The target is a protein from Triticinae that contains a plant-type leucine-rich repeat N-terminal domain.

Target sequence: MSAAVLFACILYAKSADLNSDKQALLAFPASLPHGRKLNWSSTTPVCTSWLGVKCTPDNSRVHTLCLPALGLFGPIPLDTLGKLDAQEVLSLRSNRLTVELPPDVGSIPSLHSLYLQHNNLCGIIPTTLSSSLTFLDLCYNTFDGEIPLSVQNLTGLTAILLQNNSLSGPIPDLRLAK

Starting design, a 78-residue minibinder: MKKLKETKDGNFIYEEKDEKTGKINAVYVLKGAPNLFDLAQVLYRGFGFSKEQIKEFYKKYKLDTKKIDEWYEKIKEI

Computed backbone of the complex, before any changes:
Amino acid sequence: MSAAVLFACILYAKSADLNSDKQALLAFPASLPHGRKLNWSSTTPVCTSWLGVKCTPDNSRVHTLCLPALGLFGPIPLDTLGKLDAQEVLSLRSNRLTVELPPDVGSIPSLHSLYLQHNNLCGIIPTTLSSSLTFLDLCYNTFDGEIPLSVQNLTGLTAILLQNNSLSGPIPDLRLAK
Amino acid sequence: MKKLKETKDGNFIYEEKDEKTGKINAVYVLKGAPNLFDLAQVLYRGFGFSKEQIKEFYKKYKLDTKKIDEWYEKIKEI
């Protein structure tokens, strides 16, 4: 068997990574107290049939999850969406989500854009956030405490929206100037 | 109506701190010459601009308006 054929077999094993994304997605609504019907079924294709889901161009991983304004309520569960480690865009905006932002969600390694505005999230903004973030919207929640100084380390950040929360204390220098 | 403050470095910042309680209402940051899609998002999500108000803002600052209709629909879907 040539090295090229063996290498191609290794690349086909990466389709199991989409199956792990699929299982993480299925765990999300199962953990909510009562969720909307998402039309997510283990028998339908994730990348083409699942509401709010978009995959990478090669369909190898989940890239985007957008579930705005669906009446979702309850806590965002640990060990579900945080396992989508190729995900670049997450939106759960305009729902009724509660409790704290789970640290594994805020620190998804590939995350570029996080949209959680207009929920009932509370507690602190996690001090560990994805270093890949470019856009962060947490406005219209009940986050409290201080803006973590670690946001100054998000060198790719182009926008952060934090209005209409319960934040206090000093405002970090977010210009990130050179 | 909230007002973006342009910094020397080309960022846009709005901050509001209640002097009595120390509570922070808003913080916004756009680095350098703004990514035009991200600027449209800030105007829509942070300042409540309509599509027409976003176009007027871009015209005022001589920014390219060609993709605003496309971006507005995408922003609403996100």

All structures and binding effects described here are computed predictions, not measurements.

The binder lays its third strand along target residues 158 to 167, with backbone hydrogen bonds from Ile24 to the target's Leu167, Asn25 to Asn164, and Leu30 to Thr158. Its first helix brings Asp38, Gln41, Val42 and Arg45 against the target surface around Tyr115 and Phe135. At the binder's C-terminus, the backbones of Lys76 and Ile78 hydrogen-bond to the target's Arg93 and Ser91. Each trial mutates the best design so far, called the parent sequence.

Trial 1 makes Ile24Leu and Leu30Ala, and ranks lower than the parent sequence. Leu24 keeps the backbone bond to target Leu167 and reaches Ile147, but stops packing against Leu167 and Ser168. Ala30, in the loop after the third strand, loses the bond to target Thr158 and only grazes Ala159. Both ends of the strand seem to loosen, so either mutation could be responsible.

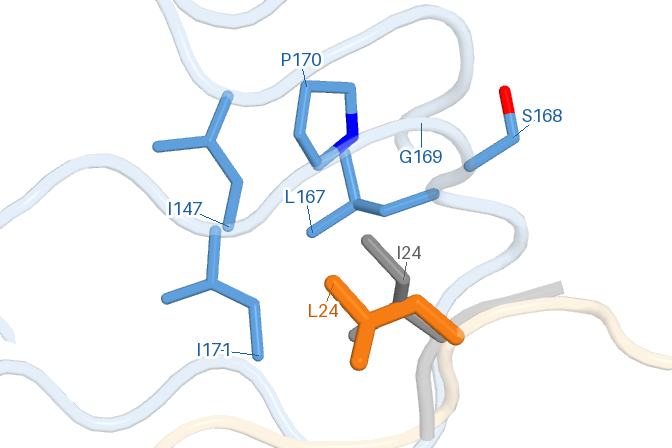
Ile24Leu near target Ile147, Leu167 and Ile171, with the old side chain gray, the new one orange and target residues blue. The close-ups each come from a single predicted structure, whose polar contacts are dashed; a bond that most other predictions lack is treated as absent in the text.

Trial 2 combines Asp9Val, Gln41Glu and Glu77Trp, and also ranks worse. Val9 gives up a marginal loop contact with target Arg175, while Trp77, in the third helix, remains at the fringe of the interface. Glu41 hydrogen-bonds to target Tyr115 and rests on Phe135, as glutamine does. Placing a charge against these rings may be costly, but the trial does not isolate that effect.

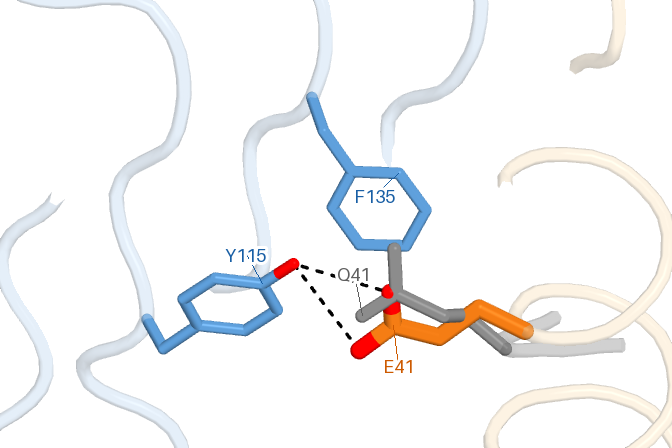
Gln41Glu beside target Tyr115 and Phe135.

With Asn11Phe, in the second strand, trial 3 ranks about level with the parent sequence. The new ring lies against target Arg175, which asparagine hardly reaches. Meanwhile, the binder's Val42 and Gly46 lose their contacts with target Phe135 and Gln163, perhaps cancelling the gain. The mutation is not kept.

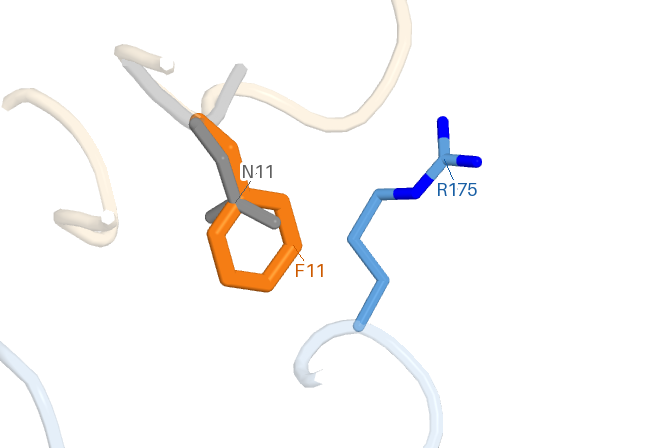
Asn11Phe next to target Arg175.

Trial 4 introduces Tyr14Phe, Phe37Tyr and Arg45Tyr, and ranks higher. Positions 14 and 37 have no lasting target contact before or after. In the first helix, Arg45 holds a positive charge close to the target's Arg93, whereas Tyr45 packs against that arginine and keeps the contact with Tyr115. Replacing repulsion with aromatic packing is the likeliest explanation, although the mutations are tested together. All three enter the parent sequence.

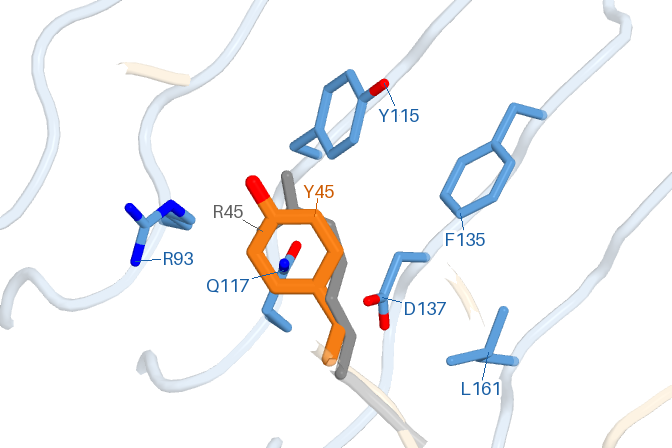
Arg45Tyr near target Arg93, Tyr115 and Gln117.

In trial 5, Ile24Val and Val27Ile together rank better, and both are carried forward. The shorter Val24 loses target Ile147 but holds Leu167, Ser168 and Ile171. Ile27 packs against target Leu161 and Gln163, and the backbone bond to Leu162 passes from binder position 27 to Ala26. This suggests that the strand has shifted register, possibly to a better fit. Binder Lys23 also gains a hydrogen bond to the backbone of target Asn165.

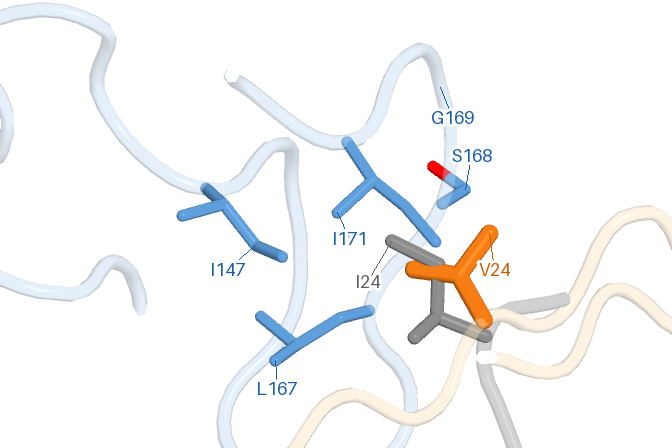
Ile24Val among target Ile147, Leu167, Ser168 and Ile171.

Trial 6 makes Ala26Val, Tyr28Trp and Tyr45His, and the ranking is essentially unchanged. Val26 adds packing with target Ile147 and Ile171, while Trp28 trades Ile171 for Arg175 and retains Ile160 and Leu174. Both preserve their backbone bonds. His45 stays against target Arg93 and Tyr115 and hydrogen-bonds to Gln117. These positions seem to tolerate related side chains, unless gains and losses offset each other. The parent sequence stays.

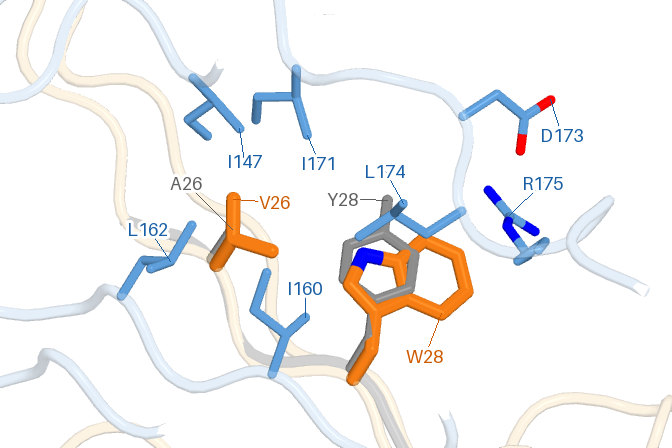
Tyr28Trp and Ala26Val near target Ile147, Ile160, Ile171, Leu174 and Arg175.

Ile13Thr and Val24Ser, in trial 7, rank lower. Neither residue at position 13, in the second strand, touches the target consistently. Ser24 gains a hydrogen bond to the backbone of target Gly169 but gives up packing with Leu167 and Ser168. A small polar side chain probably covers this largely hydrophobic patch poorly, even with the added bond.

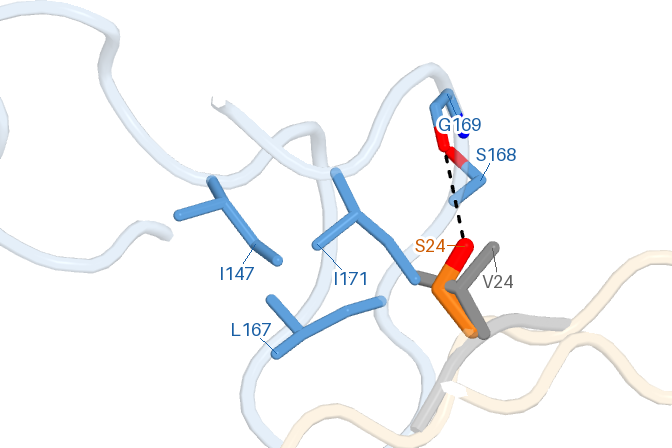
Val24Ser beside target Leu167, Ser168, Gly169 and Ile171.

Trial 8 pairs Glu6Lys with Val24Ile and ranks higher, giving a new parent sequence. The restored isoleucine reaches target Ile147 again while holding Leu167, Ser168 and Ile171, and binder Tyr45 picks up target Gln117. Position 6, in the first strand, stays clear of the target. Fuller packing at position 24 is a plausible cause, though the charge reversal may contribute. It also hints that the gain in trial 5 owes more to Ile27 than to Val24.

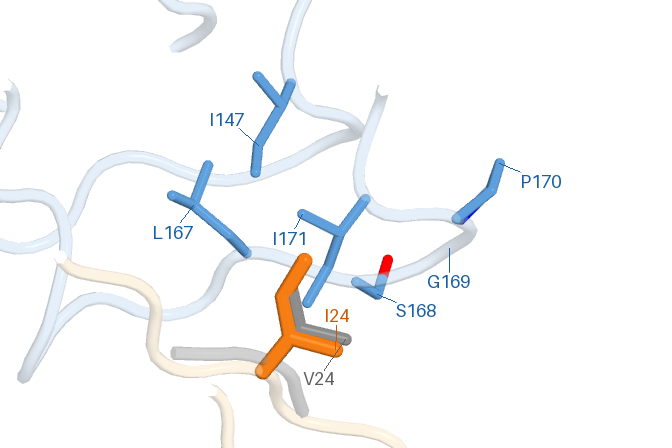
Val24Ile among target Ile147, Leu167, Ser168 and Ile171.

Trial 9, Ala33Val, ranks much the same and is set aside. This loop position makes no stable target contact as either residue, so the extra methyl groups have nothing on the target to cover. Binder Tyr45 loses target Gln117 at no evident cost.

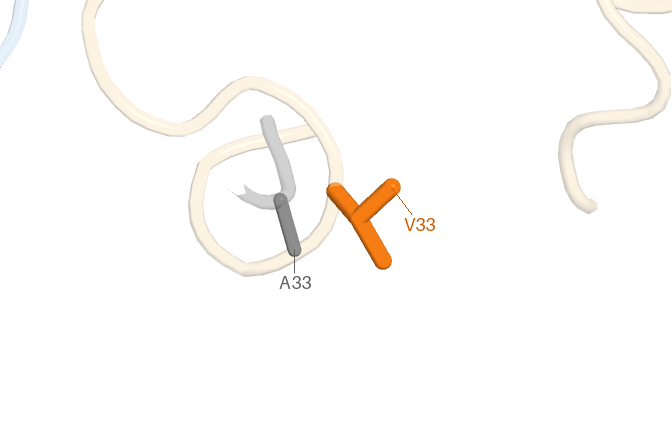
Ala33Val, with no target residue close enough to be drawn.

Trial 10 applies Tyr28Asp, Asp38Ala and Tyr45Glu, and ranks far worse. The prediction finds no reliable placement for the binder, so only the old contacts can be read. Tyr28 covers target Ile160, Ile171 and Leu174, a poor setting for a carboxylate. Asp38 hydrogen-bonds to target Thr158, which an alanine side chain cannot do. Glu45 could in principle pair with target Arg93, but it lacks the ring that lies on Tyr115. Strand and helix are disturbed at once, and their shares cannot be separated.

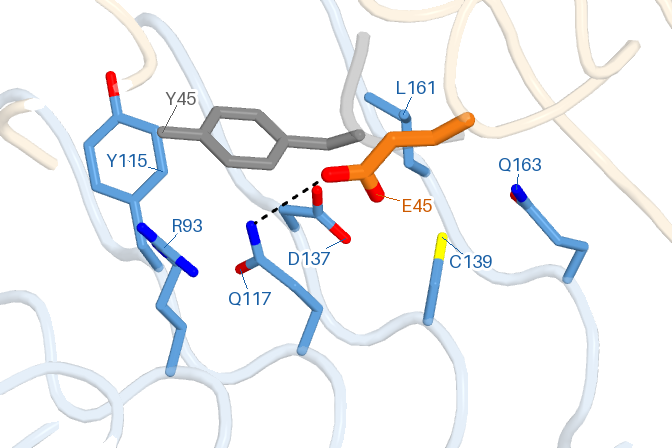
Tyr45Glu with target Arg93, Tyr115 and Gln117 nearby.

Pro34Lys, alone in trial 11, ranks better and joins the parent sequence. Neither residue makes steady contact with the target from this loop. Elsewhere, binder Lys2 now packs against target Gln163 and hydrogen-bonds to it, while Tyr45 lets go of Gln117. The benefit appears indirect, perhaps because removing proline lets the loop settle differently.

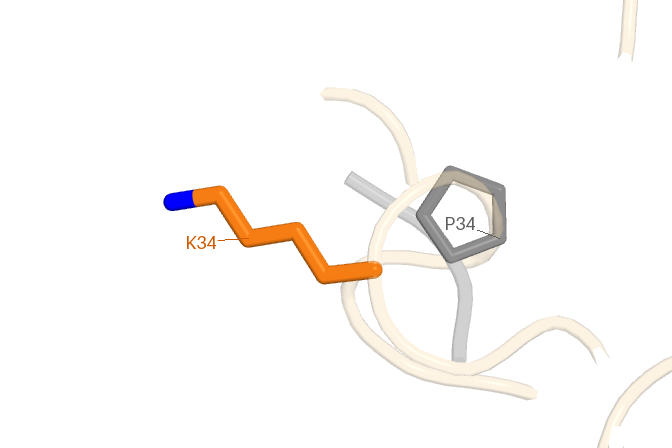
Pro34Lys, with the old binder laid onto the new pose and no target residue close enough to be drawn.

In trial 12, Ile24Thr with Val29Leu ranks much lower. Thr24 keeps its backbone bond but, of the patch that isoleucine covers, packs only on target Ile171. Leu29 moves in on target Ile160 and Leu174 and bonds to the Ile160 backbone, the role Tyr28 has in the parent sequence. Binder Lys2 loses Gln163. The strand seems to slip toward its starting register, and the new contacts do not make up for what is lost.

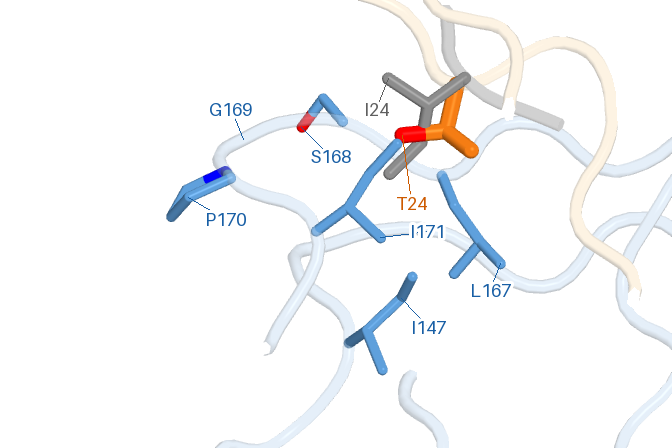
Ile24Thr near target Ile147, Leu167, Ser168 and Ile171.

Trial 13 tests Asp9Ser and Val42Ile, and it too ranks far worse. Ser9 loses the faint contact with target Arg175. In the first helix, Val42 rests on target Leu161, but Ile42 meets Ala159 instead. Binder Tyr28 turns up against Leu161 and Gln163, and Lys2 disengages. The larger residue at position 42 may crowd the junction of helix and strand, though Ser9 cannot be ruled out.

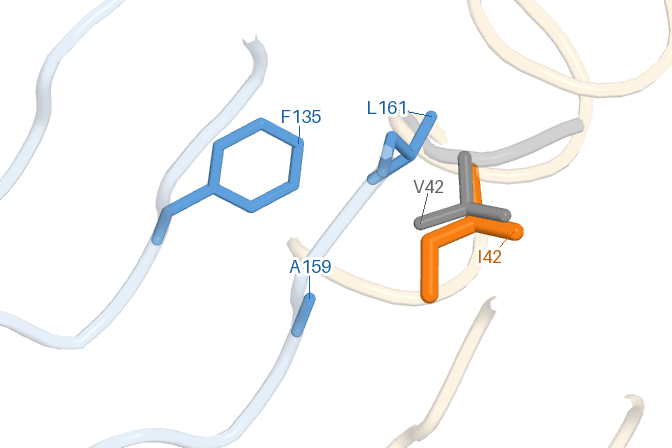
Val42Ile beside target Phe135, Ala159 and Leu161.

Val42Met by itself, in trial 14, ranks far below the parent sequence. Methionine still packs against target Leu161. Binder Lys2 loses Gln163, and Lys23 gains a bond to the backbone of target Asn165. These modest changes do not fully explain so large a drop, but together with trial 13 they suggest that the site suits compact valine better than a larger hydrophobic residue.

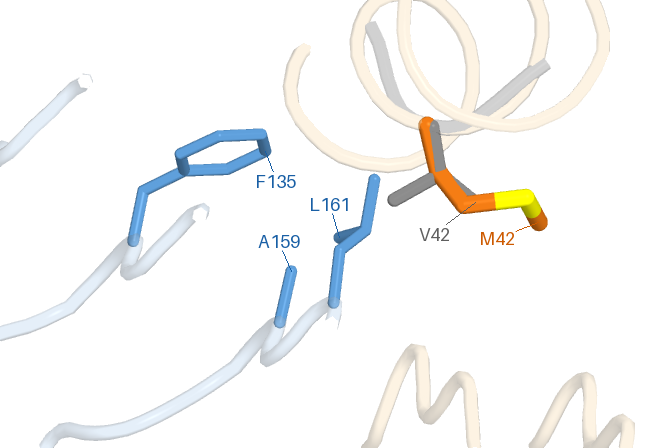
Val42Met beside target Phe135, Ala159 and Leu161.

Trial 15 makes only Ile24Ser and ranks much worse. Serine merely brushes target Leu167 and Ile171, and both the packing and the backbone bond of position 24 disappear. Neighboring strand residues change partners, and binder Lys2 and Lys23 lose target Gln163 and Ser166. This is the clearest evidence that a hydrophobic side chain here helps hold the whole strand in place.

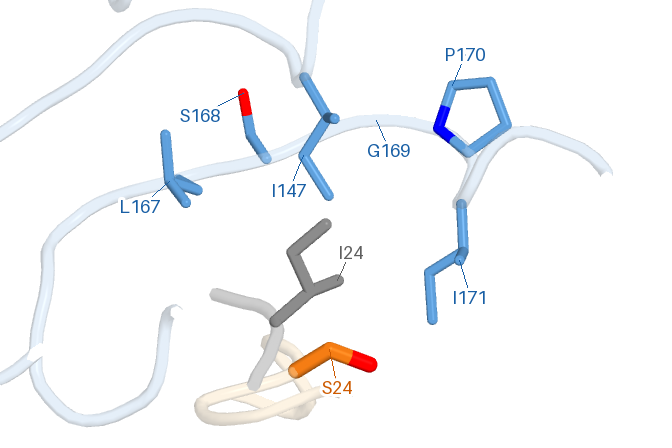
Ile24Ser near target Ile147, Leu167, Ser168 and Ile171.

Trial 16 brings Val29Ala and Ile75Val, and ranks far lower. Position 75, in the third helix, is only in slight contact with target Arg93 either way. Val29 just skims target Thr158 and Ala159, whereas Ala29 bonds to the Ile160 backbone and packs on Leu174 and Leu176. Binder Ile27 takes over the bond to Leu162, and Lys2 loses Gln163. Since leucine at position 29 accompanies a similar slip, valine may matter more for setting the register than for touching the target.

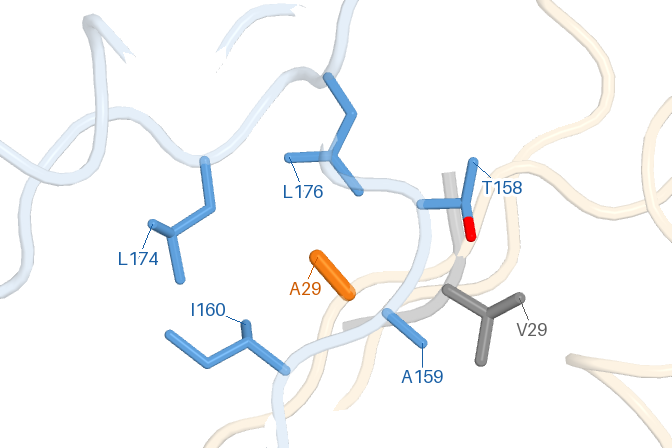
Val29Ala near target Ile160, Leu174 and Leu176.

With Lys2Ser and Val29Thr, trial 17 ranks worse, and the parent sequence is retained. Thr29, shaped much like valine, keeps the same light contact with target Thr158 and Ala159. Ser2 loses the hydrogen bond and packing with target Gln163, although binder Phe14 now touches that residue. Losing the lysine is the more visible cause, but the added polarity at position 29 may also count.

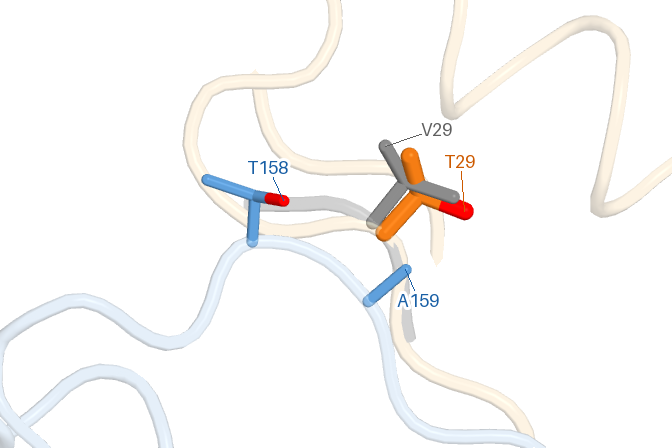
Val29Thr beside target Thr158 and Ala159.

The best design is the one from trial 11, which ranks far higher than the start and has a confidently predicted interface. It carries Glu6Lys, Tyr14Phe, Val27Ile, Pro34Lys, Phe37Tyr and Arg45Tyr.

Final sequence: MKKLKKTKDGNFIFEEKDEKTGKINAIYVLKGAKNLYDLAQVLYYGFGFSKEQIKEFYKKYKLDTKKIDEWYEKIKEI

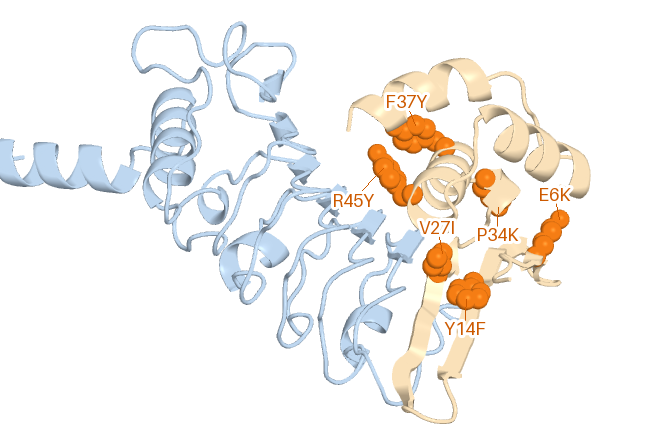
The whole final complex, with the target pale blue, the binder pale orange and side chains that differ from the start as orange spheres.

Against this target, the predictions favor a binder strand whose backbone pairs at positions 24, 26, 28 and 30 with the target's Leu167, Leu162, Ile160 and Thr158. Position 24 is best served by a branched hydrophobic residue, preferably isoleucine, covering target Ile147, Leu167 and Ile171. The favored strand also places isoleucine at 27 against target Leu161 and Gln163, an aromatic ring at 28 over Ile160 and Leu174, and valine at 29.

In the helix, the favored arrangement has Asp38 and Gln41 hydrogen-bonding to target Thr158 and Tyr115, a compact valine at 42 on Leu161, and a neutral ring at 45 against Arg93 and Tyr115. Lys2 adds a contact with target Gln163, and lysine is preferred to proline at 34. The predictions argue against small polar residues at 24 and larger side chains at 42. Less firmly, because they are seen only alongside other mutations, they disfavor a positive charge beside target Arg93, acids in place of the rings at 28 and 45, and substitutions at 29 that accompany a shift in strand register.